Designing a minibinder against a Toprim domain protein

Target, a Toprim domain protein from Bacillales: MQKVIIVEGKTDQRRLEEVLAEPVTFLLTHGTLGEEELLRRLLPYEREDVYIFVDADEPGNRLRRLLGRWFPRAKHLYTRKIYREIAHTPLAYLARVLDEAHFAVREEWLLAWERKVNGKERGRRRRRGRNRHFDEEEGSEGRGT

Starting binder: QEYLGEFKYGSRKEMNELINKILDATKNKKLFLDLVRFYLGSKPGDSIVFKVSKKDLEKIKKL

Modelled complex:
């Protein structure tokens, strides 16, 4: 079973490829394709390990809903609303998103994230942990003390 | 003036190729979407019966 990421355009693919350390098949929606042409391109991959990673804006949300209706087992990856687009998302943040989804990512981007966290808060982790990208309520762990 | 067609789900690869050929031959988007729903919700050995125009049926027969 191969890993497949659905993105909107080539610039998104290139941005993610700067972070990934494994081969990934990219399927581009191109923003202008109709439903039938999207399905035609995606149908060969319906049983693969499919991830939907589109922009955090209204066109991206509509596309995500369309794809989710046809492919309910697909997994969803998100950037933050403040970045809006994958192409404008910091590479270290994309590395974190992909790493949490069990993609192999280049170590320099994981290390860059770790230095940023350690440099701001020595000994603390997750201080920015109410991060909204997987904001299904994770990130808080009531460990007091 | 509608006719009945039937497709039997053979293999996943054969069905995918057939659905694409039907879209290419007929340009019939509704038929394509109906066949995609069948493909995604079915298994080998299942069949679907559908209604098509005579013109589209003739194009499909030539595949």
């Amino acid at each position: 079973m191969q890993k497949v990421i659905i993105v909107e355009g080539k610039t998104d693919q290139r941005r993610l490829e700067e972070v990934l350390a494994e081969p990934v098949t990219f399927l581009l929606t191109h923003g202008t394709l109709g439903e039938e042409e999207l399905l035609r391109r995606l149908l060969p991959y319906e049983r693969e390990d499919v991830y939907i990673f589109v922009d955090a804006d209204e066109p991206g949300n509509r596309l995500r809903r369309l794809l989710g209706r046809w492919f309910p087992r697909a997994k969803h990856l998100y950037t933050r609303k403040i970045y809006r687009e994958i192409a404008h998302t910091p590479l270290a943040y994309l590395a974190r998103v992909l790493d949490e989804a069990h993609f192999a990512v280049r170590e320099e981007w994981l290390l860059a994230w770790e230095r940023k966290v350690n440099g701001k808060e020595r000994g603390r982790r997750r201080r920015r942990g109410r991060n909204r990208h997987f904001d299904e309520e994770e990130g808080s762990e009531g460990r007091g003390t | 003036q509608e006719y009945l067609g039937e497709f039997k789900y053979g293999s996943r690869k054969e069905m995918n190729e057939l659905i694409n050929k039907i879209l290419d031959a007929t340009k019939n988007k509704k038929l394509f979407l109906d066949l995609v729903r069948f493909y995604l919700g079915s298994k080998p050995g299942d069949s679907i019966v559908f209604k098509v125009s005579k013109k589209d049926l003739e194009k499909i027969k030539k595949l």

All structures and binding changes described here were predicted by computation, and none was measured.

1. In the L23Y variant, predicted binding was stronger than in the parent sequence. On the binder's first helix, L23 had only grazed target R40, whereas the larger tyrosine lay against both target E36 and R40. Binder N20 also gained a hydrogen bond to that arginine. The ring probably covered surface that leucine could not reach, and L23Y was carried forward.

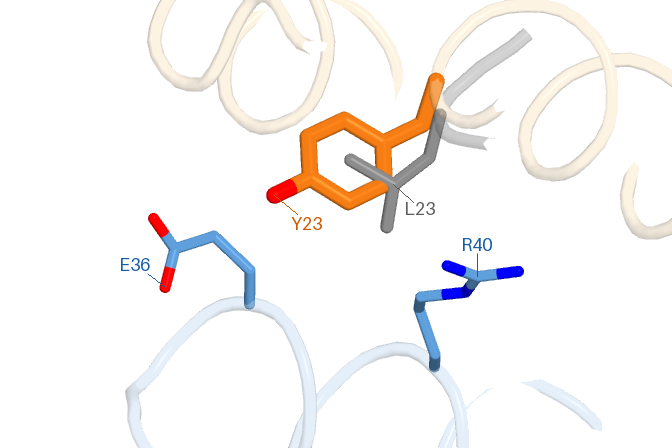
L23Y beside target E36 and R40, with the old side chain in gray, the new one in orange and target residues in blue. The close-ups each come from a single predicted structure, whose polar contacts are dashed; only those that persist from model to model count as bonds in the text.

2. F32L brought a steep decline in predicted affinity from the parent sequence. F32, on the binder's second helix, had rested against target E36, L39 and R40; with leucine, the binder could not be placed reliably. Leucine is also hydrophobic, so the ring's size or flat shape likely mattered. F32 stayed.

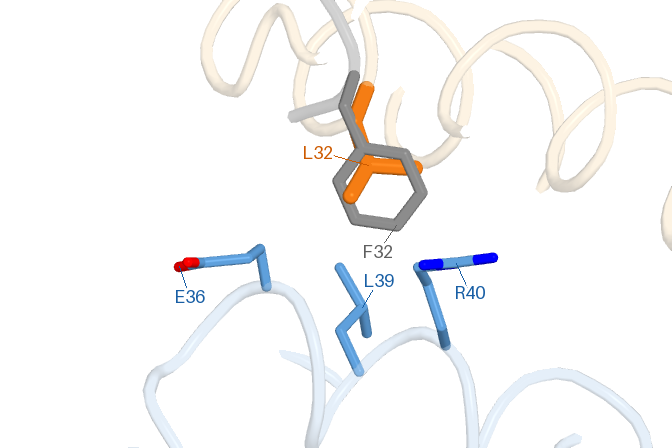
F32L with target E36, L39 and R40.

3. N16W+R37F left predicted affinity greatly diminished versus the parent sequence. Binder N16, on the first helix, had touched target L43, and binder R37, on the second, had touched target W70. The bulky aromatic replacements gave no dependable model of the complex. Their effects could not be separated, and both were dropped.

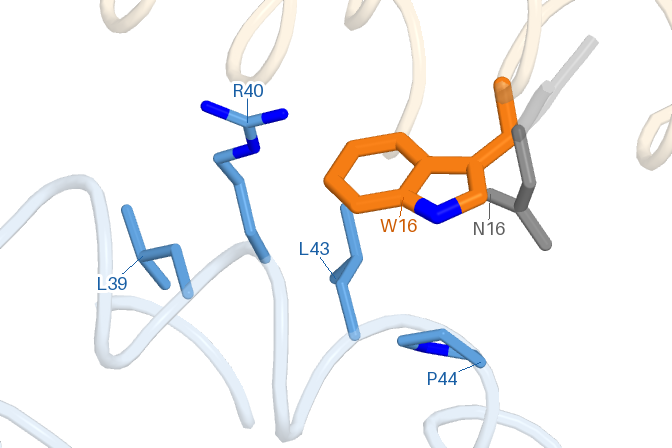
N16W with target L39, R40, L43 and P44.

4. In the K29D variant, binding was predicted to be far weaker than in the parent sequence. K29, on the binder's second helix, had leaned on target E36, and the variant had no convincing bound arrangement. A short, negative aspartate could both lose that contact and repel the glutamate. The lysine was kept.

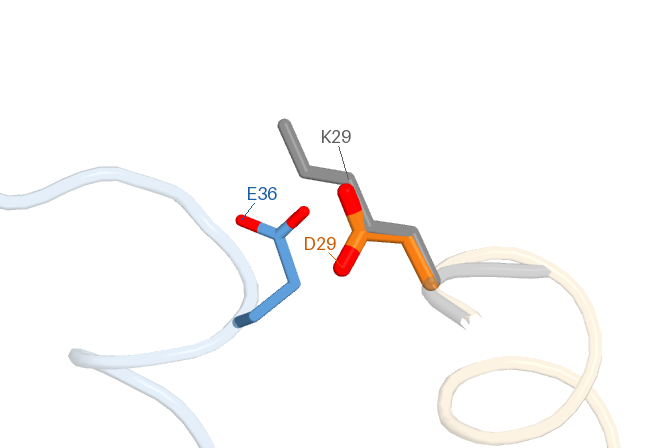
K29D overlaid on the earlier design's pose, beside target E36.

5. D24E brought a decline in computed affinity from the parent sequence. At this position on the binder's first helix, either acid formed a salt bridge with target R40, so the contacts did not explain the loss. Glutamate's extra flexibility may have carried a cost. D24 remained.

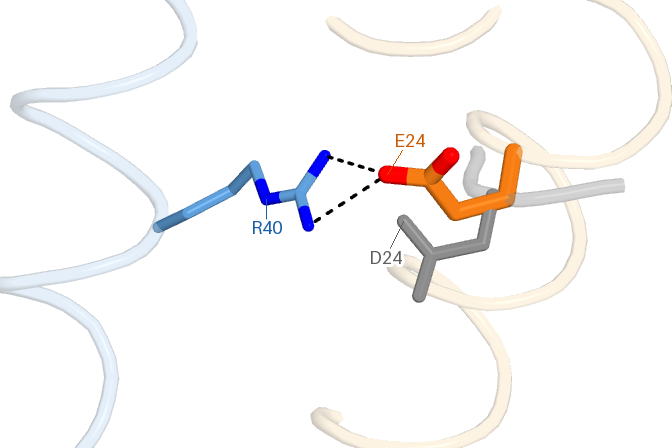
D24E beside target R40.

6. With R37M, predicted affinity was sharply diminished versus the parent sequence. Binder R37 had lain against target W70, but the methionine design could not be positioned with confidence. Arginine's positive charge can interact favorably with an aromatic ring, and neutral methionine may have forfeited that attraction. The mutation was discarded.

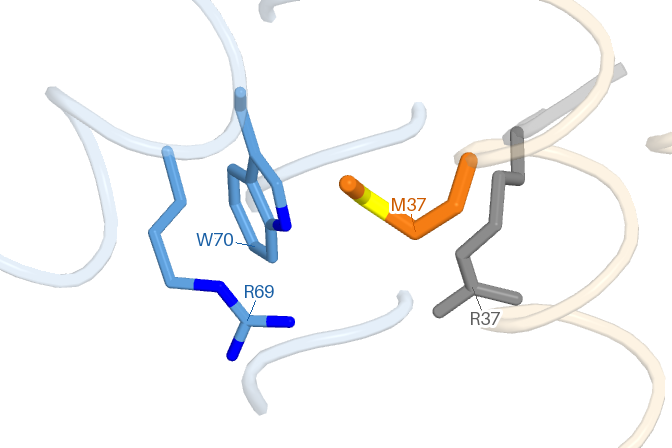
R37M with target R69 and W70.

7. In the Y23E+S42Y variant, modelled binding was much weaker than in the parent sequence. Binder Y23 had covered target E36 and R40, while S42, in a binder loop, had only brushed target R47. No trustworthy complex emerged. Replacing a ring with an acid beside target E36 was a plausible cause, but neither mutation was tested alone, and neither was kept.

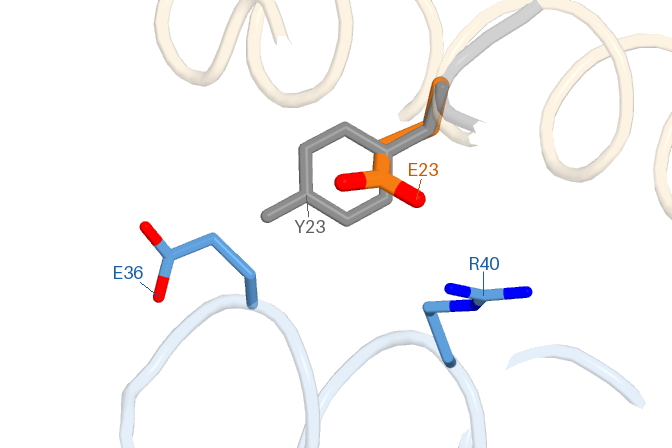
Y23E superimposed on the earlier design's pose, with target E36 and R40.

8. F32Q+V36I produced a large decline in expected affinity from the parent sequence. On the binder's second helix, F32 had met target E36, L39 and R40, and V36 had met target L43 and W70. The new design's placement was uncertain. Polar glutamine may have replaced the ring poorly, or isoleucine may have crowded its neighbors. Both were set aside.

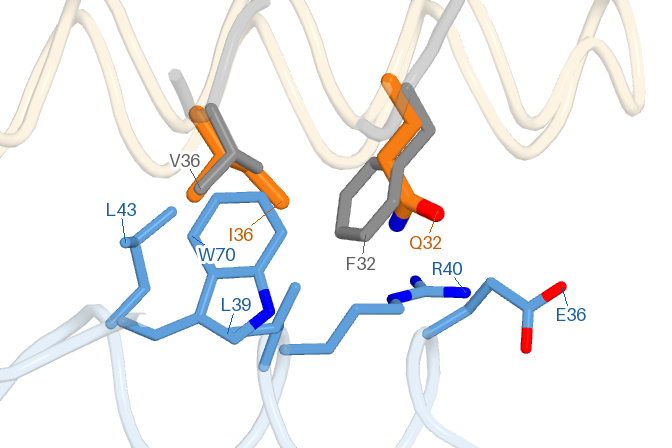
F32Q+V36I overlaid on the earlier design's pose, with target E36, L39, R40, L43 and W70.

9. R12W left predicted affinity far below that of the parent sequence. R12, on the binder's first helix, had formed a salt bridge with target E46 and touched target R47 despite their like charges. Tryptophan gave no reliable bound structure, suggesting that the bridge was worth more than any relief from repulsion. R12 was retained.

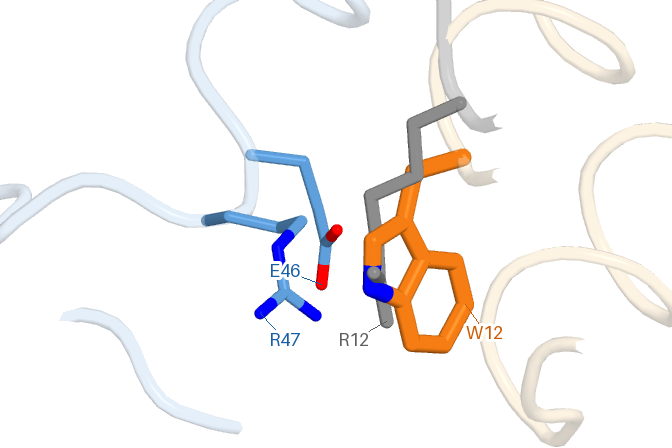
R12W with target E46 and R47.

10. In the V36D variant, computed binding was far weaker than in the parent sequence. Binder V36 had nestled against target L43 and W70, and with aspartate no credible complex was found. Burying a charge against these hydrophobic side chains was probably costly, because it would give up water without gaining a partner. Valine stayed.

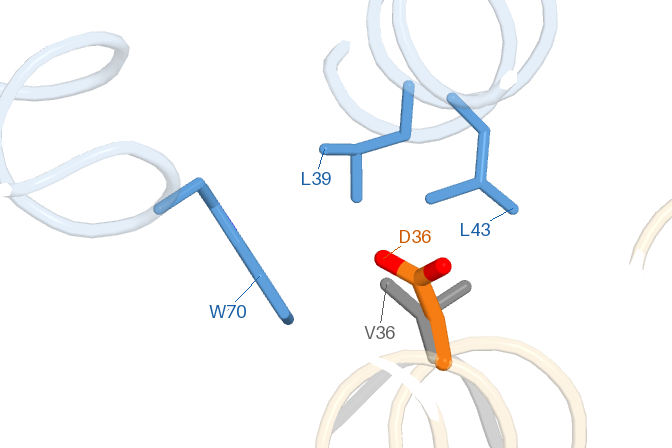
V36D placed on the earlier design's pose, with target L39, L43 and W70.

11. L33I brought a decline in predicted affinity from the parent sequence. L33, on the binder's second helix, had contacted target E35 and W70, whereas the isoleucine design could not be placed securely. Isoleucine branches closer to the backbone, which may have fitted this helical site less well. It was not adopted.

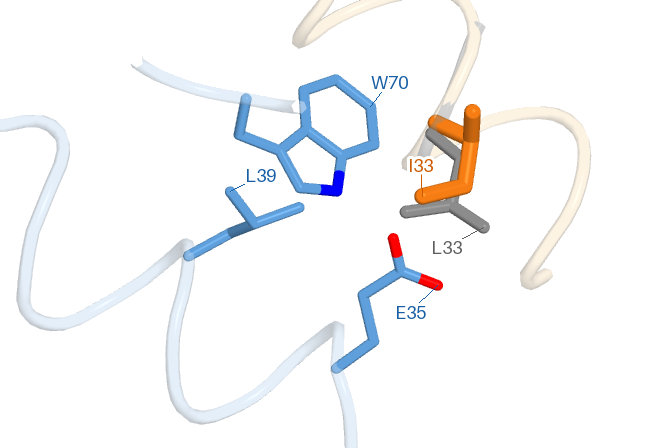
L33I with target E35, L39 and W70.

12. With L33K, predicted affinity improved over the parent sequence. The binder's lysine preserved leucine's contact with target W70 and added salt bridges to target E35 and E36; binder L40 also reached target F71 in this model. Lysine seemed to suit the mixed surface, offering a hydrocarbon stem to the ring and a positive tip to the acids. L33K joined L23Y in the parent sequence.

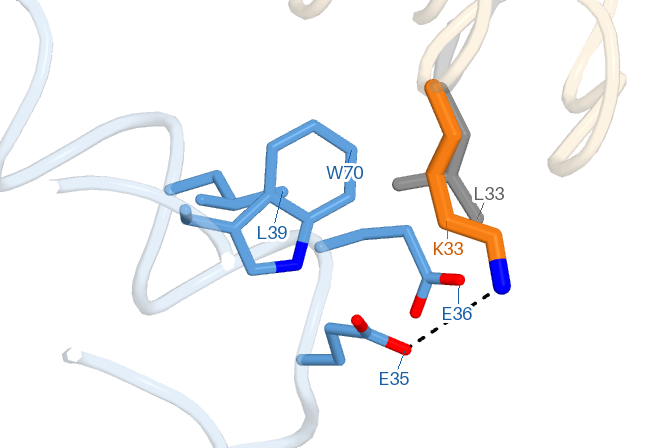
L33K with target E35, E36, L39 and W70.

13. In the E6D+N16Q variant, predicted binding was stronger than in the parent sequence. Binder position 6, in a loop, made no lasting target contact before or after. Binder Q16 still touched target L43 and now hydrogen-bonded to its backbone. Elsewhere, binder Y39 gained a hydrogen bond to target E46, while binder Y23 lost contact with target R40. Glutamine's longer reach may have helped, but neither mutation was isolated. Both were carried forward.

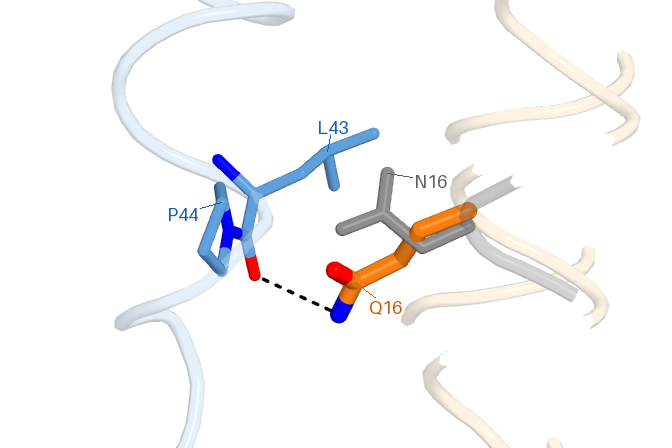
N16Q with target L43 and P44.

14. F32N caused a steep decline in modelled affinity from the parent sequence. The binder's phenylalanine had spanned target E36, L39 and R40, and small, polar asparagine yielded no dependable complex. As with the earlier replacements here, the result pointed to a need for a broad hydrophobic ring. F32 was kept.

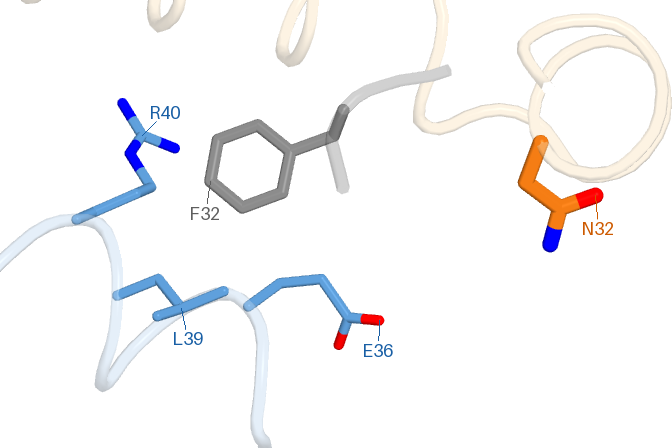
F32N superimposed on the earlier design's pose, with target E36, L39 and R40.

15. L40F left predicted affinity diminished versus the parent sequence. In that parent, L40 on the binder's second helix touched target E46 and W70; phenylalanine kept these contacts and also reached target L43 and F71. The wider contact did not account for the loss, although the rigid ring may have strained the fit. Leucine remained.

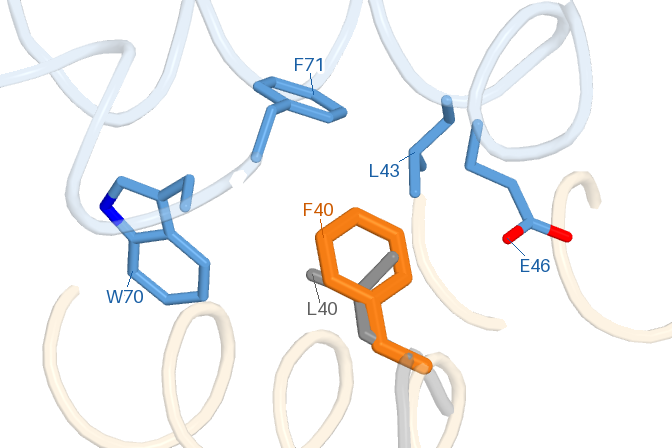
L40F with target L43, E46, W70 and F71.

16. In the R37K+L40M variant, binding was expected to be much weaker than in the parent sequence. Binder K37 still met target W70, while binder M40 kept target E46 but exchanged W70 for F71. Binder Y23 regained target R40, yet packing was lost between binder N20 and target R40 and between binder V36 and target L43. The interface appeared to have shifted, though neither mutation could be singled out. Both were dropped.

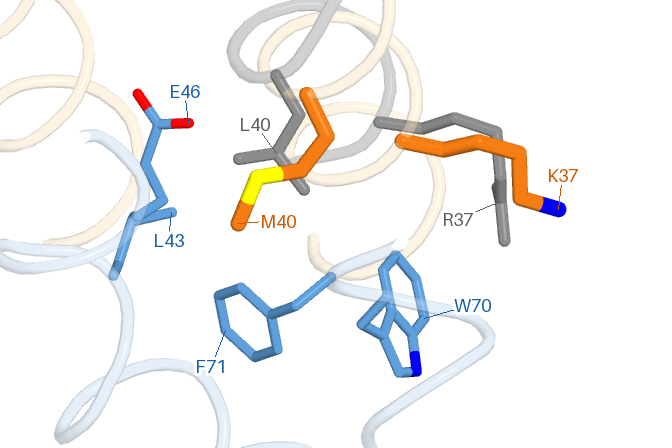
R37K+L40M with target L43, E46, W70 and F71.

17. N20E brought a decline in computed affinity from the parent sequence. N20, on the binder's first helix, had rested against target R40 and hydrogen-bonded to it; glutamate kept the packing and formed a salt bridge instead. These contacts did not explain the decline. Binder D24 already paired with that arginine, so another acid nearby may have added repulsion. N20 stayed.

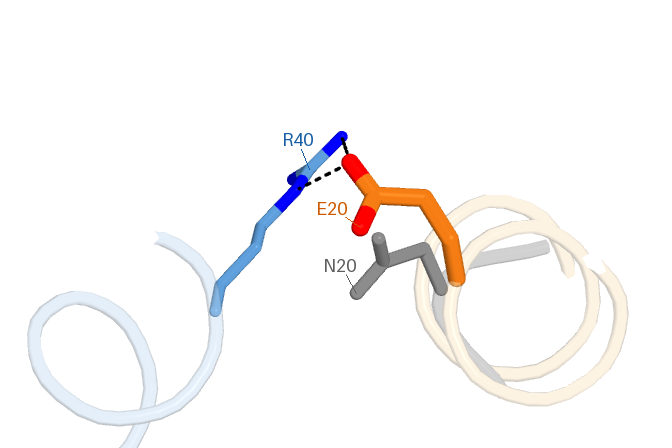
N20E beside target R40.

18. With K33R, predicted affinity stayed about level with the parent sequence. In that parent, binder K33 touched target W70 and formed a salt bridge with target E35. Arginine kept the ring contact and bridged to target E36 instead, suggesting that either long, positive side chain could serve. Lysine was retained.

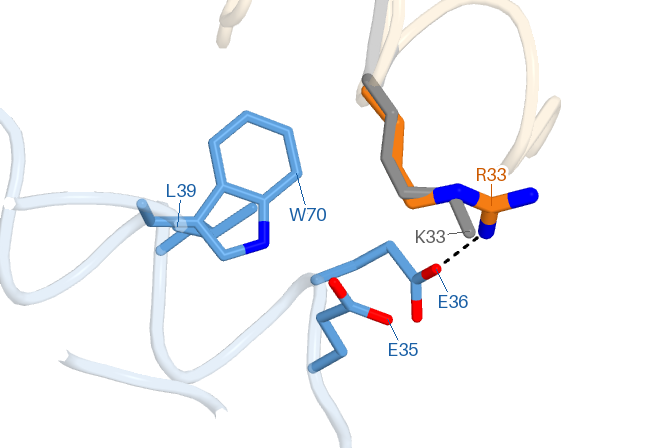
K33R with target E35, E36, L39 and W70.

The best sequence was design 13, which carried E6D+N16Q+L23Y+L33K. It had a confidently modelled interface and was predicted to bind far better than the starting binder.

Final binder: QEYLGDFKYGSRKEMQELINKIYDATKNKKLFKDLVRFYLGSKPGDSIVFKVSKKDLEKIKKL

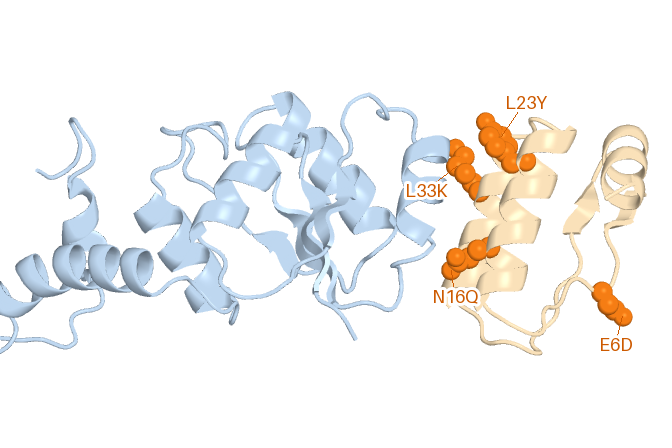
The whole final complex, with the target in pale blue, the binder in pale orange and the side chains that differ from the start as orange spheres.

Against this target, the predictions favor a hydrophobic center bordered by matched charges and hydrogen bonds. On the binder's second helix, that means an aromatic F32 against target E36, L39 and R40, a compact V36 against target L43 and W70, and L40 against target E46 and W70. Around them, the favored binder residues are K29 beside target E36, R37 on target W70, Y39 hydrogen-bonded to target E46, and lysine or arginine at position 33, reaching both target W70 and a nearby acid.

On the binder's first helix, the predictions favor R12 paired with target E46, tyrosine at 23 against target E36, and a neutral N20 and short, acidic D24 engaging target R40. Binder Q16 reaches the backbone of target L43, though it was assessed only together with E6D. The predictions argue against shrinking binder F32, removing the positive charge at binder positions 12, 29 or 37, placing acids at 20 or 36, or enlarging 40 to phenylalanine. Even conservative mutations such as D24E and L33I lowered predicted affinity, so side-chain length and shape deserve as much attention as chemical class.